The target is a bacterial DUF3253 domain-containing protein.

Target sequence: MTVAARETALALLASRSPDATVCPSEVARAIAPKEAWRDAMPLVHAAIDGLVEEGQVRLSWKGRPLAVRDGPYRIGRATPPS

Starting minibinder sequence: PSELFNILKKHLEAEKKLDDKGIFNAMEKAVEQKAKKEVKERGGKASKEEIEEIKSDIYSMLDFMWPEIEKLIKELKKLKGQ

Predicted structure:
């Protein structure tokens, strides 16, 4: 499930424009049963924290970068295309 | 914020059963209601993309509030005899 969450987050970002962001619930809804997607949220958060640590994604809220995950967030590509 | 929490509370109270399906329905209704209020506050005009962005932000806020929502669900289950 952690591998699926990581892969899904990266796939969603890759399928969208370079500046686009994804909310964590989108990842959960893509990997979990429709009515039980909330159960995947802790696993999704852990997977995203790993991707941030690896430098593969960055977190933001309302267009502002986040240094730590301590509130609502959106997931974006770590390095915009040059 | 507390408005979104109260909207969700009312929908959770209205659900007959707070199983995965009931919670999913309440969440969907709360997101829809809050999104409609946000669109109305913007003058009642929003593109399809703007509406999806509003809903995405609402889901991220609900995720952040989830520890308090979980406590509420436990209390409501007791009140409903579940």
């Amino acid at each position: 499930m952690t591998v699926a969450a990581r892969e899904t987050a990266l796939a969603l970002l890759a399928s969208r424009s370079p500046d686009a962001t994804v909310c964590p619930s989108e990842v959960a809804r893509a990997i979990a049963p429709k009515e039980a997607w909330r159960d995947a949220m802790p696993l999704v958060h852990a997977a995203i924290d790993g991707l941030v640590e690896e430098g593969q994604v960055r977190l933001s809220w309302k267009g502002r970068p986040l240094a730590v995950r301590d509130g609502p967030y959106r997931i974006g590509r770590a390095t915009p295309p040059s | 914020p507390s408005e979104l929490f109260n909207i969700l509370k009312k929908h959770l109270e209205a659900e007959k059963k707070l199983d995965d399906k009931g919670i999913f329905n309440a969440m969907e209704k709360a997101v829809e209601q809050k999104a409609k209020k946000e669109v109305k506050e913007r003058g009642g005009k929003a593109s399809k993309e703007e509406i999806e962005e509003i809903k995405s932000d609402i889901y991220s806020m609900l995720d952040f509030m989830w520890p308090e929502i979980e406590k509420l669900i436990k209390e409501l289950k007791k009140l409903k005899g579940q």

Every structure and every effect on binding reported here came from computation rather than experiment.

Trial 1 made the substitution Phe64Gln in the binder's third helix, where the phenyl ring lay against Gly71 and Pro72 of a target loop. The change was predicted to impair binding severely, and the starting design remained the incumbent, the best design so far. The variant could not be placed reliably on the target. Glycine and proline offer a shallow surface that suits a flat ring, and a flexible, polar amide was probably a poor cover for it.

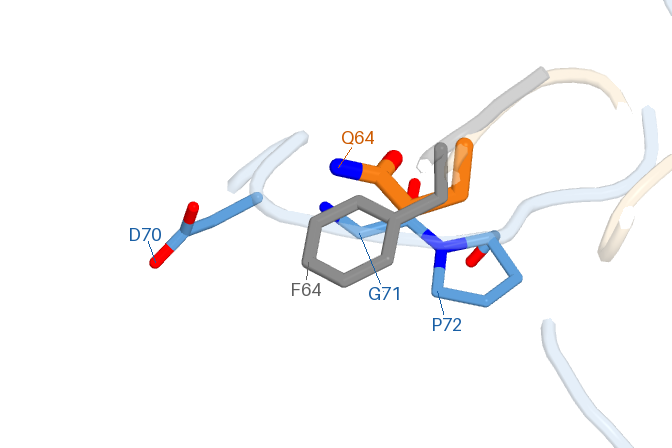
Phe64Gln beside target Asp70, Gly71 and Pro72, with the old side chain in gray, the new one in orange and target residues in blue. Each close-up shows one of several predicted models, with close polar atoms joined by dashes; a bond that most other predictions lack is treated as absent in the text.

Trial 2 replaced the same ring over the target's Gly71 and Pro72 with a nonpolar chain, through Phe64Met. Predicted binding was impaired, though less than with glutamine, and the incumbent stayed. The pose was again uncertain. Hydrophobicity alone seemed insufficient here, which suggests that the ring's shape and rigidity also mattered.

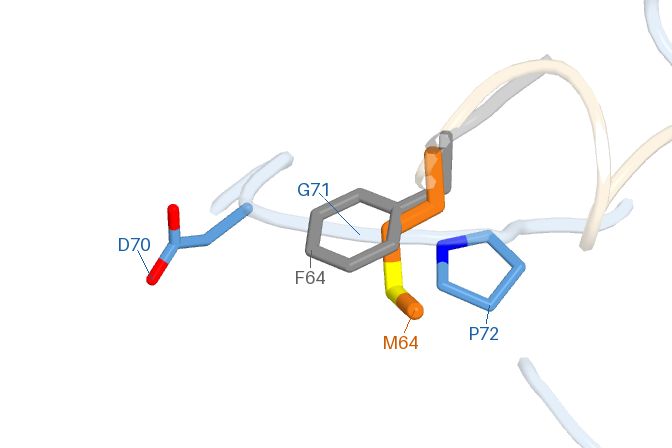
Phe64Met with target Asp70, Gly71 and Pro72.

Trial 3 combined Lys21Leu and Met61Asp. Lys21, in the binder's second helix, rested against target Glu35, while Met61, in the third, touched target Trp61 and Pro72. The pair was predicted to impair binding greatly and was dropped. No dependable pose emerged. Removing a positive charge near a glutamate could have been costly, as could putting a short, charged side chain against two rings, but the effects could not be separated.

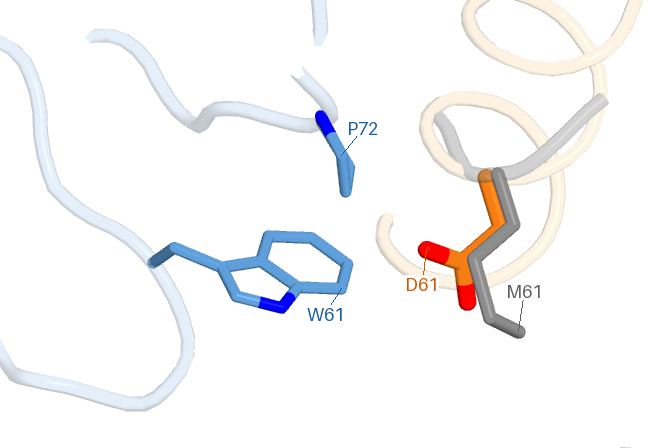
Met61Asp with target Trp61 and Pro72.

In trial 4, Met61Asn altered that same contact with target Trp61 and Pro72, and Trp66Gln replaced a third-helix indole lying against target Arg38. Together they were predicted to impair binding, so neither was kept. The binder's placement was unclear. Asparagine has less reach than methionine, and glutamine lacks the aromatic face that can pair with an arginine, so either might have been responsible.

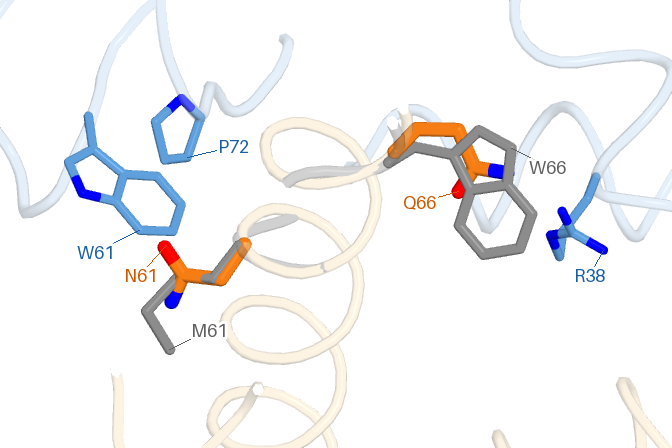
Met61Asn and Trp66Gln with target Arg38, Trp61 and Pro72.

Trial 5 paired Asp20Ala with Ser56Asn. The binder's Asp20 touched target Glu35 and sat near the like charge of target Asp39; its Ser56 met target Cys23 and hydrogen-bonded to target Arg74. Predicted binding was essentially unchanged, and the incumbent stood. Ala20 only grazed Glu35, while Asn56 touched Cys23 and Glu26 and hydrogen-bonded to Arg29 of the target instead of Arg74. The binder's Met27 also lost its contact with target Trp37. Relief from charge repulsion may have been offset by lost packing.

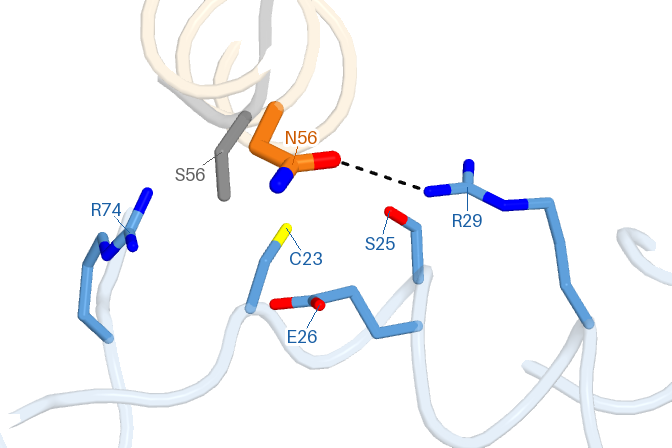
Ser56Asn with target Cys23, Ser25, Glu26, Arg29 and Arg74.

Trial 6 introduced Glu53Phe and Ser56Lys in the third helix. Glu53 had just brushed target Arg74, the residue to which Ser56 hydrogen-bonded while touching target Cys23. A large impairment of binding was predicted, and the pair was discarded. The variant had no trustworthy pose. Removing an acid and adding a base near Arg74 may have made the local electrostatics unfavorable, although the bulk of the new ring could also have contributed.

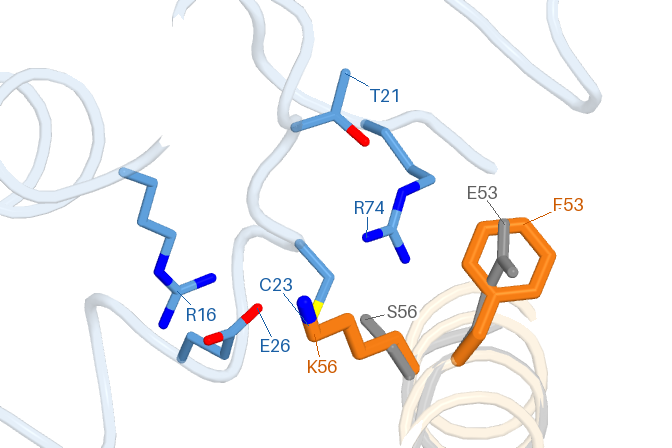
Ser56Lys and Glu53Phe laid onto the earlier design's pose, with target Arg16, Thr21, Cys23, Glu26 and Arg74.

Trial 7 reversed a charge with Glu70Lys, at a third-helix position that had no steady contact with the target. It was predicted to impair binding and was not retained. The pose became uncertain, and the contacts did not explain why.

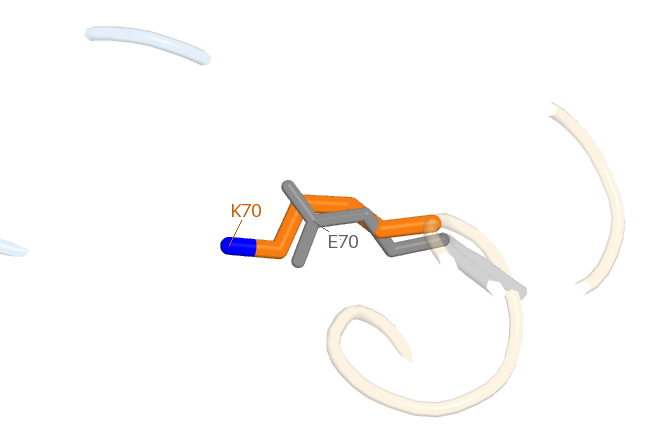
Glu70Lys, with no target residue near enough to be drawn.

Trial 8 tested Tyr59Ile, where the binder's third-helix tyrosine lay against target Ser25 and Trp37. The prediction was for impaired binding, leaving the incumbent in place. No well-defined complex was obtained. Isoleucine is hydrophobic but short and branched, and it probably could not span the surface that the aromatic ring had covered.

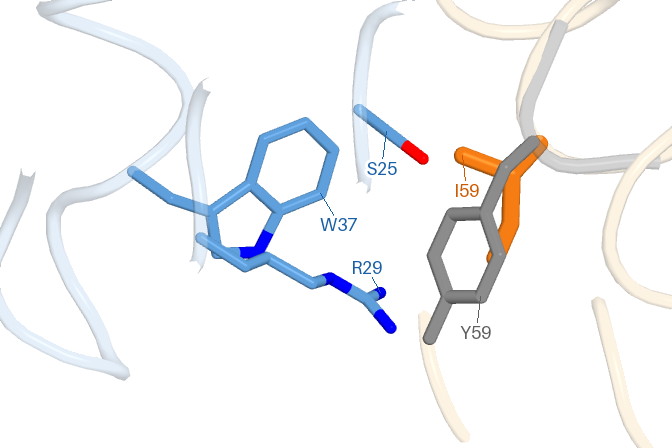
Tyr59Ile with target Ser25, Arg29 and Trp37.

Trial 9 enlarged a second-helix ring through Phe24Trp. The phenylalanine nestled against Lys34, Glu35 and Trp37 in a target loop. This substitution was predicted to impair binding and was set aside. With the pose in doubt, the cause could only be inferred: the site may have fitted a phenyl ring too closely to accept an indole.

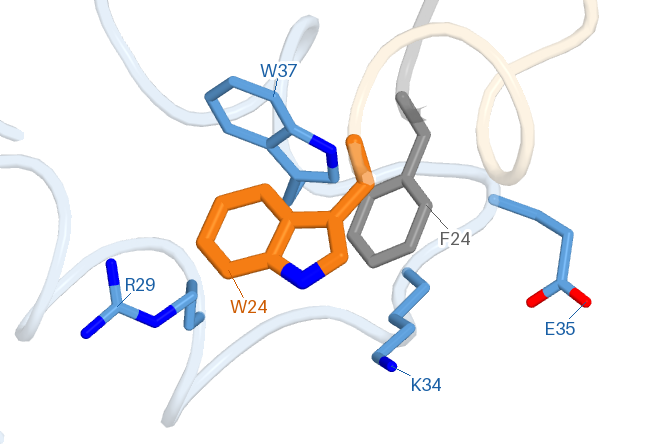
Phe24Trp with target Arg29, Lys34, Glu35 and Trp37.

Trial 10 made Asp63His in the third helix, where the aspartate touched target Met41 and hydrogen-bonded to target His45. Binding was predicted to be strongly impaired, and the aspartate stayed. The variant found no reliable position on the target. A small, negatively charged hydrogen-bond acceptor probably suited this spot near target His45 and Arg38 better than a larger, mostly neutral ring.

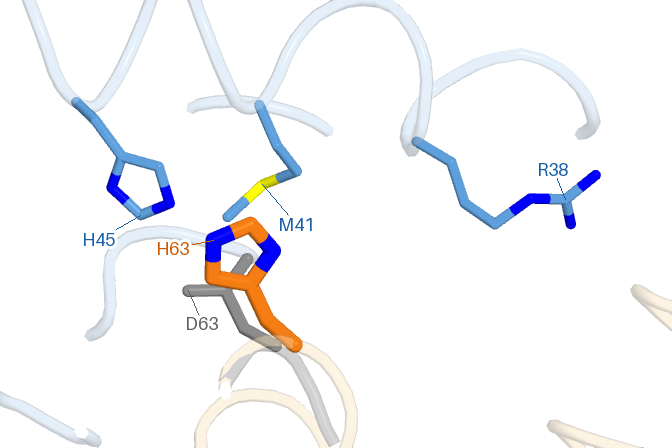
Asp63His with target Arg38, Met41 and His45.

Trial 11 tried Ser56Met alone, replacing the binder serine that touched target Cys23 and hydrogen-bonded to target Arg74. It was predicted to improve binding, and the variant became the incumbent. Met56 lay against both Cys23 and Glu26 of the target. The serine's hydrogen bond was gone, but the binder's Glu53 now formed a salt bridge with Arg74, while its Asp20 lost contact with target Glu35. The longer nonpolar chain likely filled the space better, with the salt bridge perhaps compensating for the lost bond.

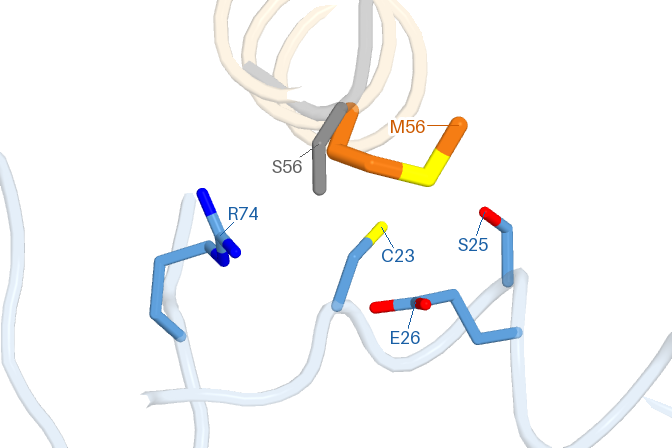
Ser56Met with target Cys23, Ser25, Glu26 and Arg74.

Trial 12 applied Met56Asn and Tyr59Lys to this new incumbent. Met56 contacted target Cys23 and Glu26, and Tyr59 now rested on target Ser25, Arg29 and Trp37, with a hydrogen bond to Arg29. Predicted binding was heavily impaired, and both substitutions were rejected. The pose was unresolved. Since asparagine had been tolerated in trial 5, suspicion fell more on the lysine, which removed a ring and brought positive charge near Arg29, though it was not tested alone.

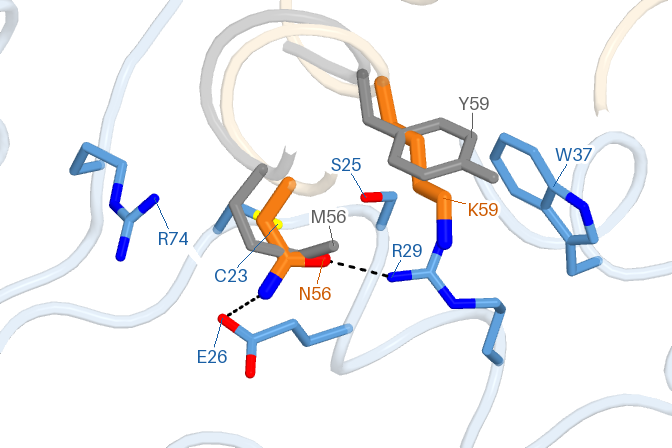
Met56Asn and Tyr59Lys with target Cys23, Ser25, Glu26, Arg29, Trp37 and Arg74.

Trial 13 combined Asp20Arg, at the binder acid close to target Asp39, with Met61Glu, at the methionine touching target Trp61 and Pro72. Little change in binding was predicted, so the incumbent was retained. Arg20 touched target Ala36 and formed a salt bridge with Asp39, and Glu61 still lay against both rings. A gain at one site may have masked a loss at the other. Binder position 61 could evidently hold a polar residue in this setting, perhaps because glutamate is longer than aspartate or asparagine.

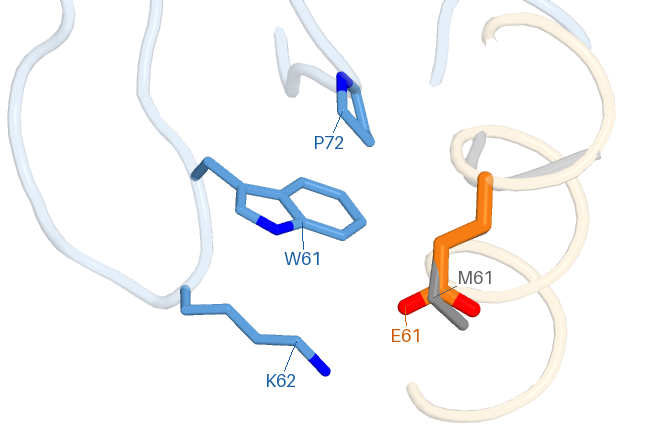
Met61Glu with target Trp61, Lys62 and Pro72.

Trial 14 reversed two binder charges with Glu28Arg and Glu53Lys. Glu28, in the second helix, formed a salt bridge with target Arg29, and Glu53 formed one with target Arg74. The pair was predicted to impair binding drastically and went no further. No convincing pose was found. Each substitution would turn an attraction into a repulsion, a plausible cause even though their separate shares were unknown.

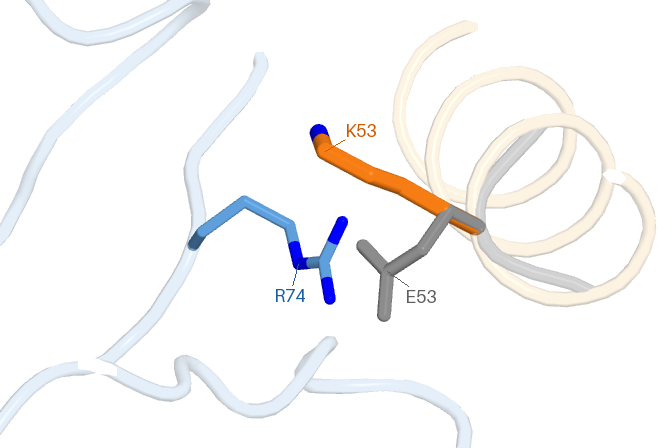
Glu53Lys laid onto the earlier design's pose, with target Arg74.

Trial 15 brought back Asp20Arg, near target Asp39, alongside Ser60Pro. The binder's Ser60, in the third helix, touched target Trp61 and hydrogen-bonded to the backbone of target Tyr73. The combination was predicted to improve binding, and both substitutions entered the incumbent. Arg20 lay along target Glu35 and Ala36 and bridged to Asp39. Pro60 sat against target Cys23, Trp61 and Pro72, and the backbone of binder Met56 gained a hydrogen bond to target Arg74. Proline often strains a helix, but its compact nonpolar ring appeared to fit here. Either that packing or the new charge pair could have supplied the gain.

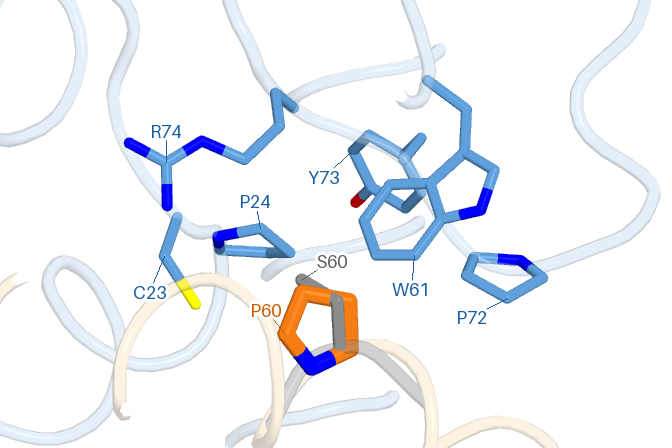
Ser60Pro with target Cys23, Pro24, Trp61, Pro72, Tyr73 and Arg74.

Trial 16 joined Pro1Gln, at the binder's N-terminus and without steady target contact, to Phe64Trp, at the ring over target Gly71 and Pro72. Improved binding was predicted, and both were carried forward. Gln1 made no lasting contact either, whereas Trp64 covered Gly71 and Pro72 and extended to target Asp70. The broader ring was the likelier contributor, in keeping with the results for glutamine and methionine there, although it was never isolated.

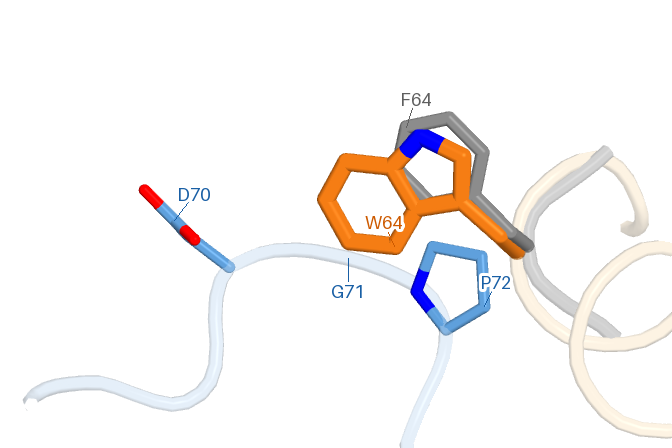
Phe64Trp with target Asp70, Gly71 and Pro72.

Trial 17 paired Met56Asn with Asp63Tyr. Met56 touched target Cys23 and Glu26 and bonded to Arg74 through its backbone, while Asp63 touched target Met41 and by now formed a salt bridge with target Arg38. The prediction was a steep impairment of binding, and the incumbent held. The complex could not be modelled with confidence. As with histidine in trial 10, a bulky ring had displaced a small acid, though losing the methionine's packing may have added to the cost.

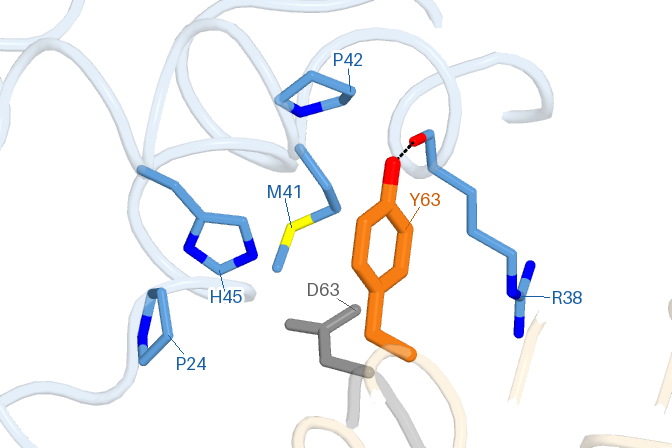
Asp63Tyr with target Pro24, Arg38, Met41, Pro42 and His45.

Trial 18 made Met27Glu in the second helix, where the methionine lay against target Trp37 and Arg38. The substitution was predicted to improve binding and was adopted. Glu27 kept the contact with Trp37 and formed a salt bridge with Arg38. Its methylene groups probably preserved some of the packing while its carboxylate added an attraction that methionine could not offer.

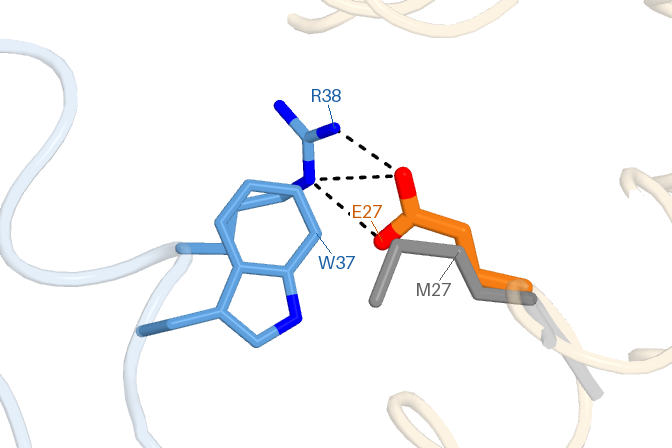
Met27Glu with target Trp37 and Arg38.

That variant was the best design overall, carrying Pro1Gln, Asp20Arg, Met27Glu, Ser56Met, Ser60Pro and Phe64Trp. It had a confidently modelled interface and was predicted to bind far better than the starting design.

Final sequence: QSELFNILKKHLEAEKKLDRKGIFNAEEKAVEQKAKKEVKERGGKASKEEIEEIKMDIYPMLDWMWPEIEKLIKELKKLKGQ

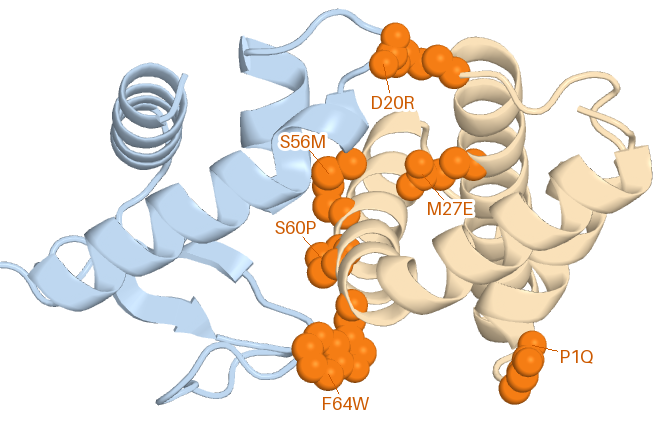
The whole final complex, with the target in pale blue, the binder in pale orange and the side chains that differ from the start as orange spheres.

For this target, the predictions favored an interface carried by the binder's second and third helices, with aromatic rings matched to their sites. These were phenylalanine at binder position 24 against target Lys34, Glu35 and Trp37, tyrosine at 59 against Ser25, Arg29 and Trp37, and a broad ring such as tryptophan at 64 over the Asp70 to Pro72 loop. Methionine at 56 suited target Cys23 and Glu26. Proline at 60 and methionine at 61 fitted beside target Trp61 and Pro72, and tryptophan at 66 beside Arg38, although these three were only ever changed in combination with other residues.

Around that packing, the predictions favored complementary charge: binder acids at 27 and 63 for target Arg38, at 28 for Arg29, at 57 for Lys62 and Arg74, and probably at 53 near Arg74, with arginine at 20 facing target Asp39. They argued against nonaromatic residues at binder positions 59 and 64, a larger ring at 24, rings in place of Asp63, positive charges facing the target's arginines, and lysine at 70. Short polar residues at 61 also looked unfavorable, on the weaker evidence of paired substitutions.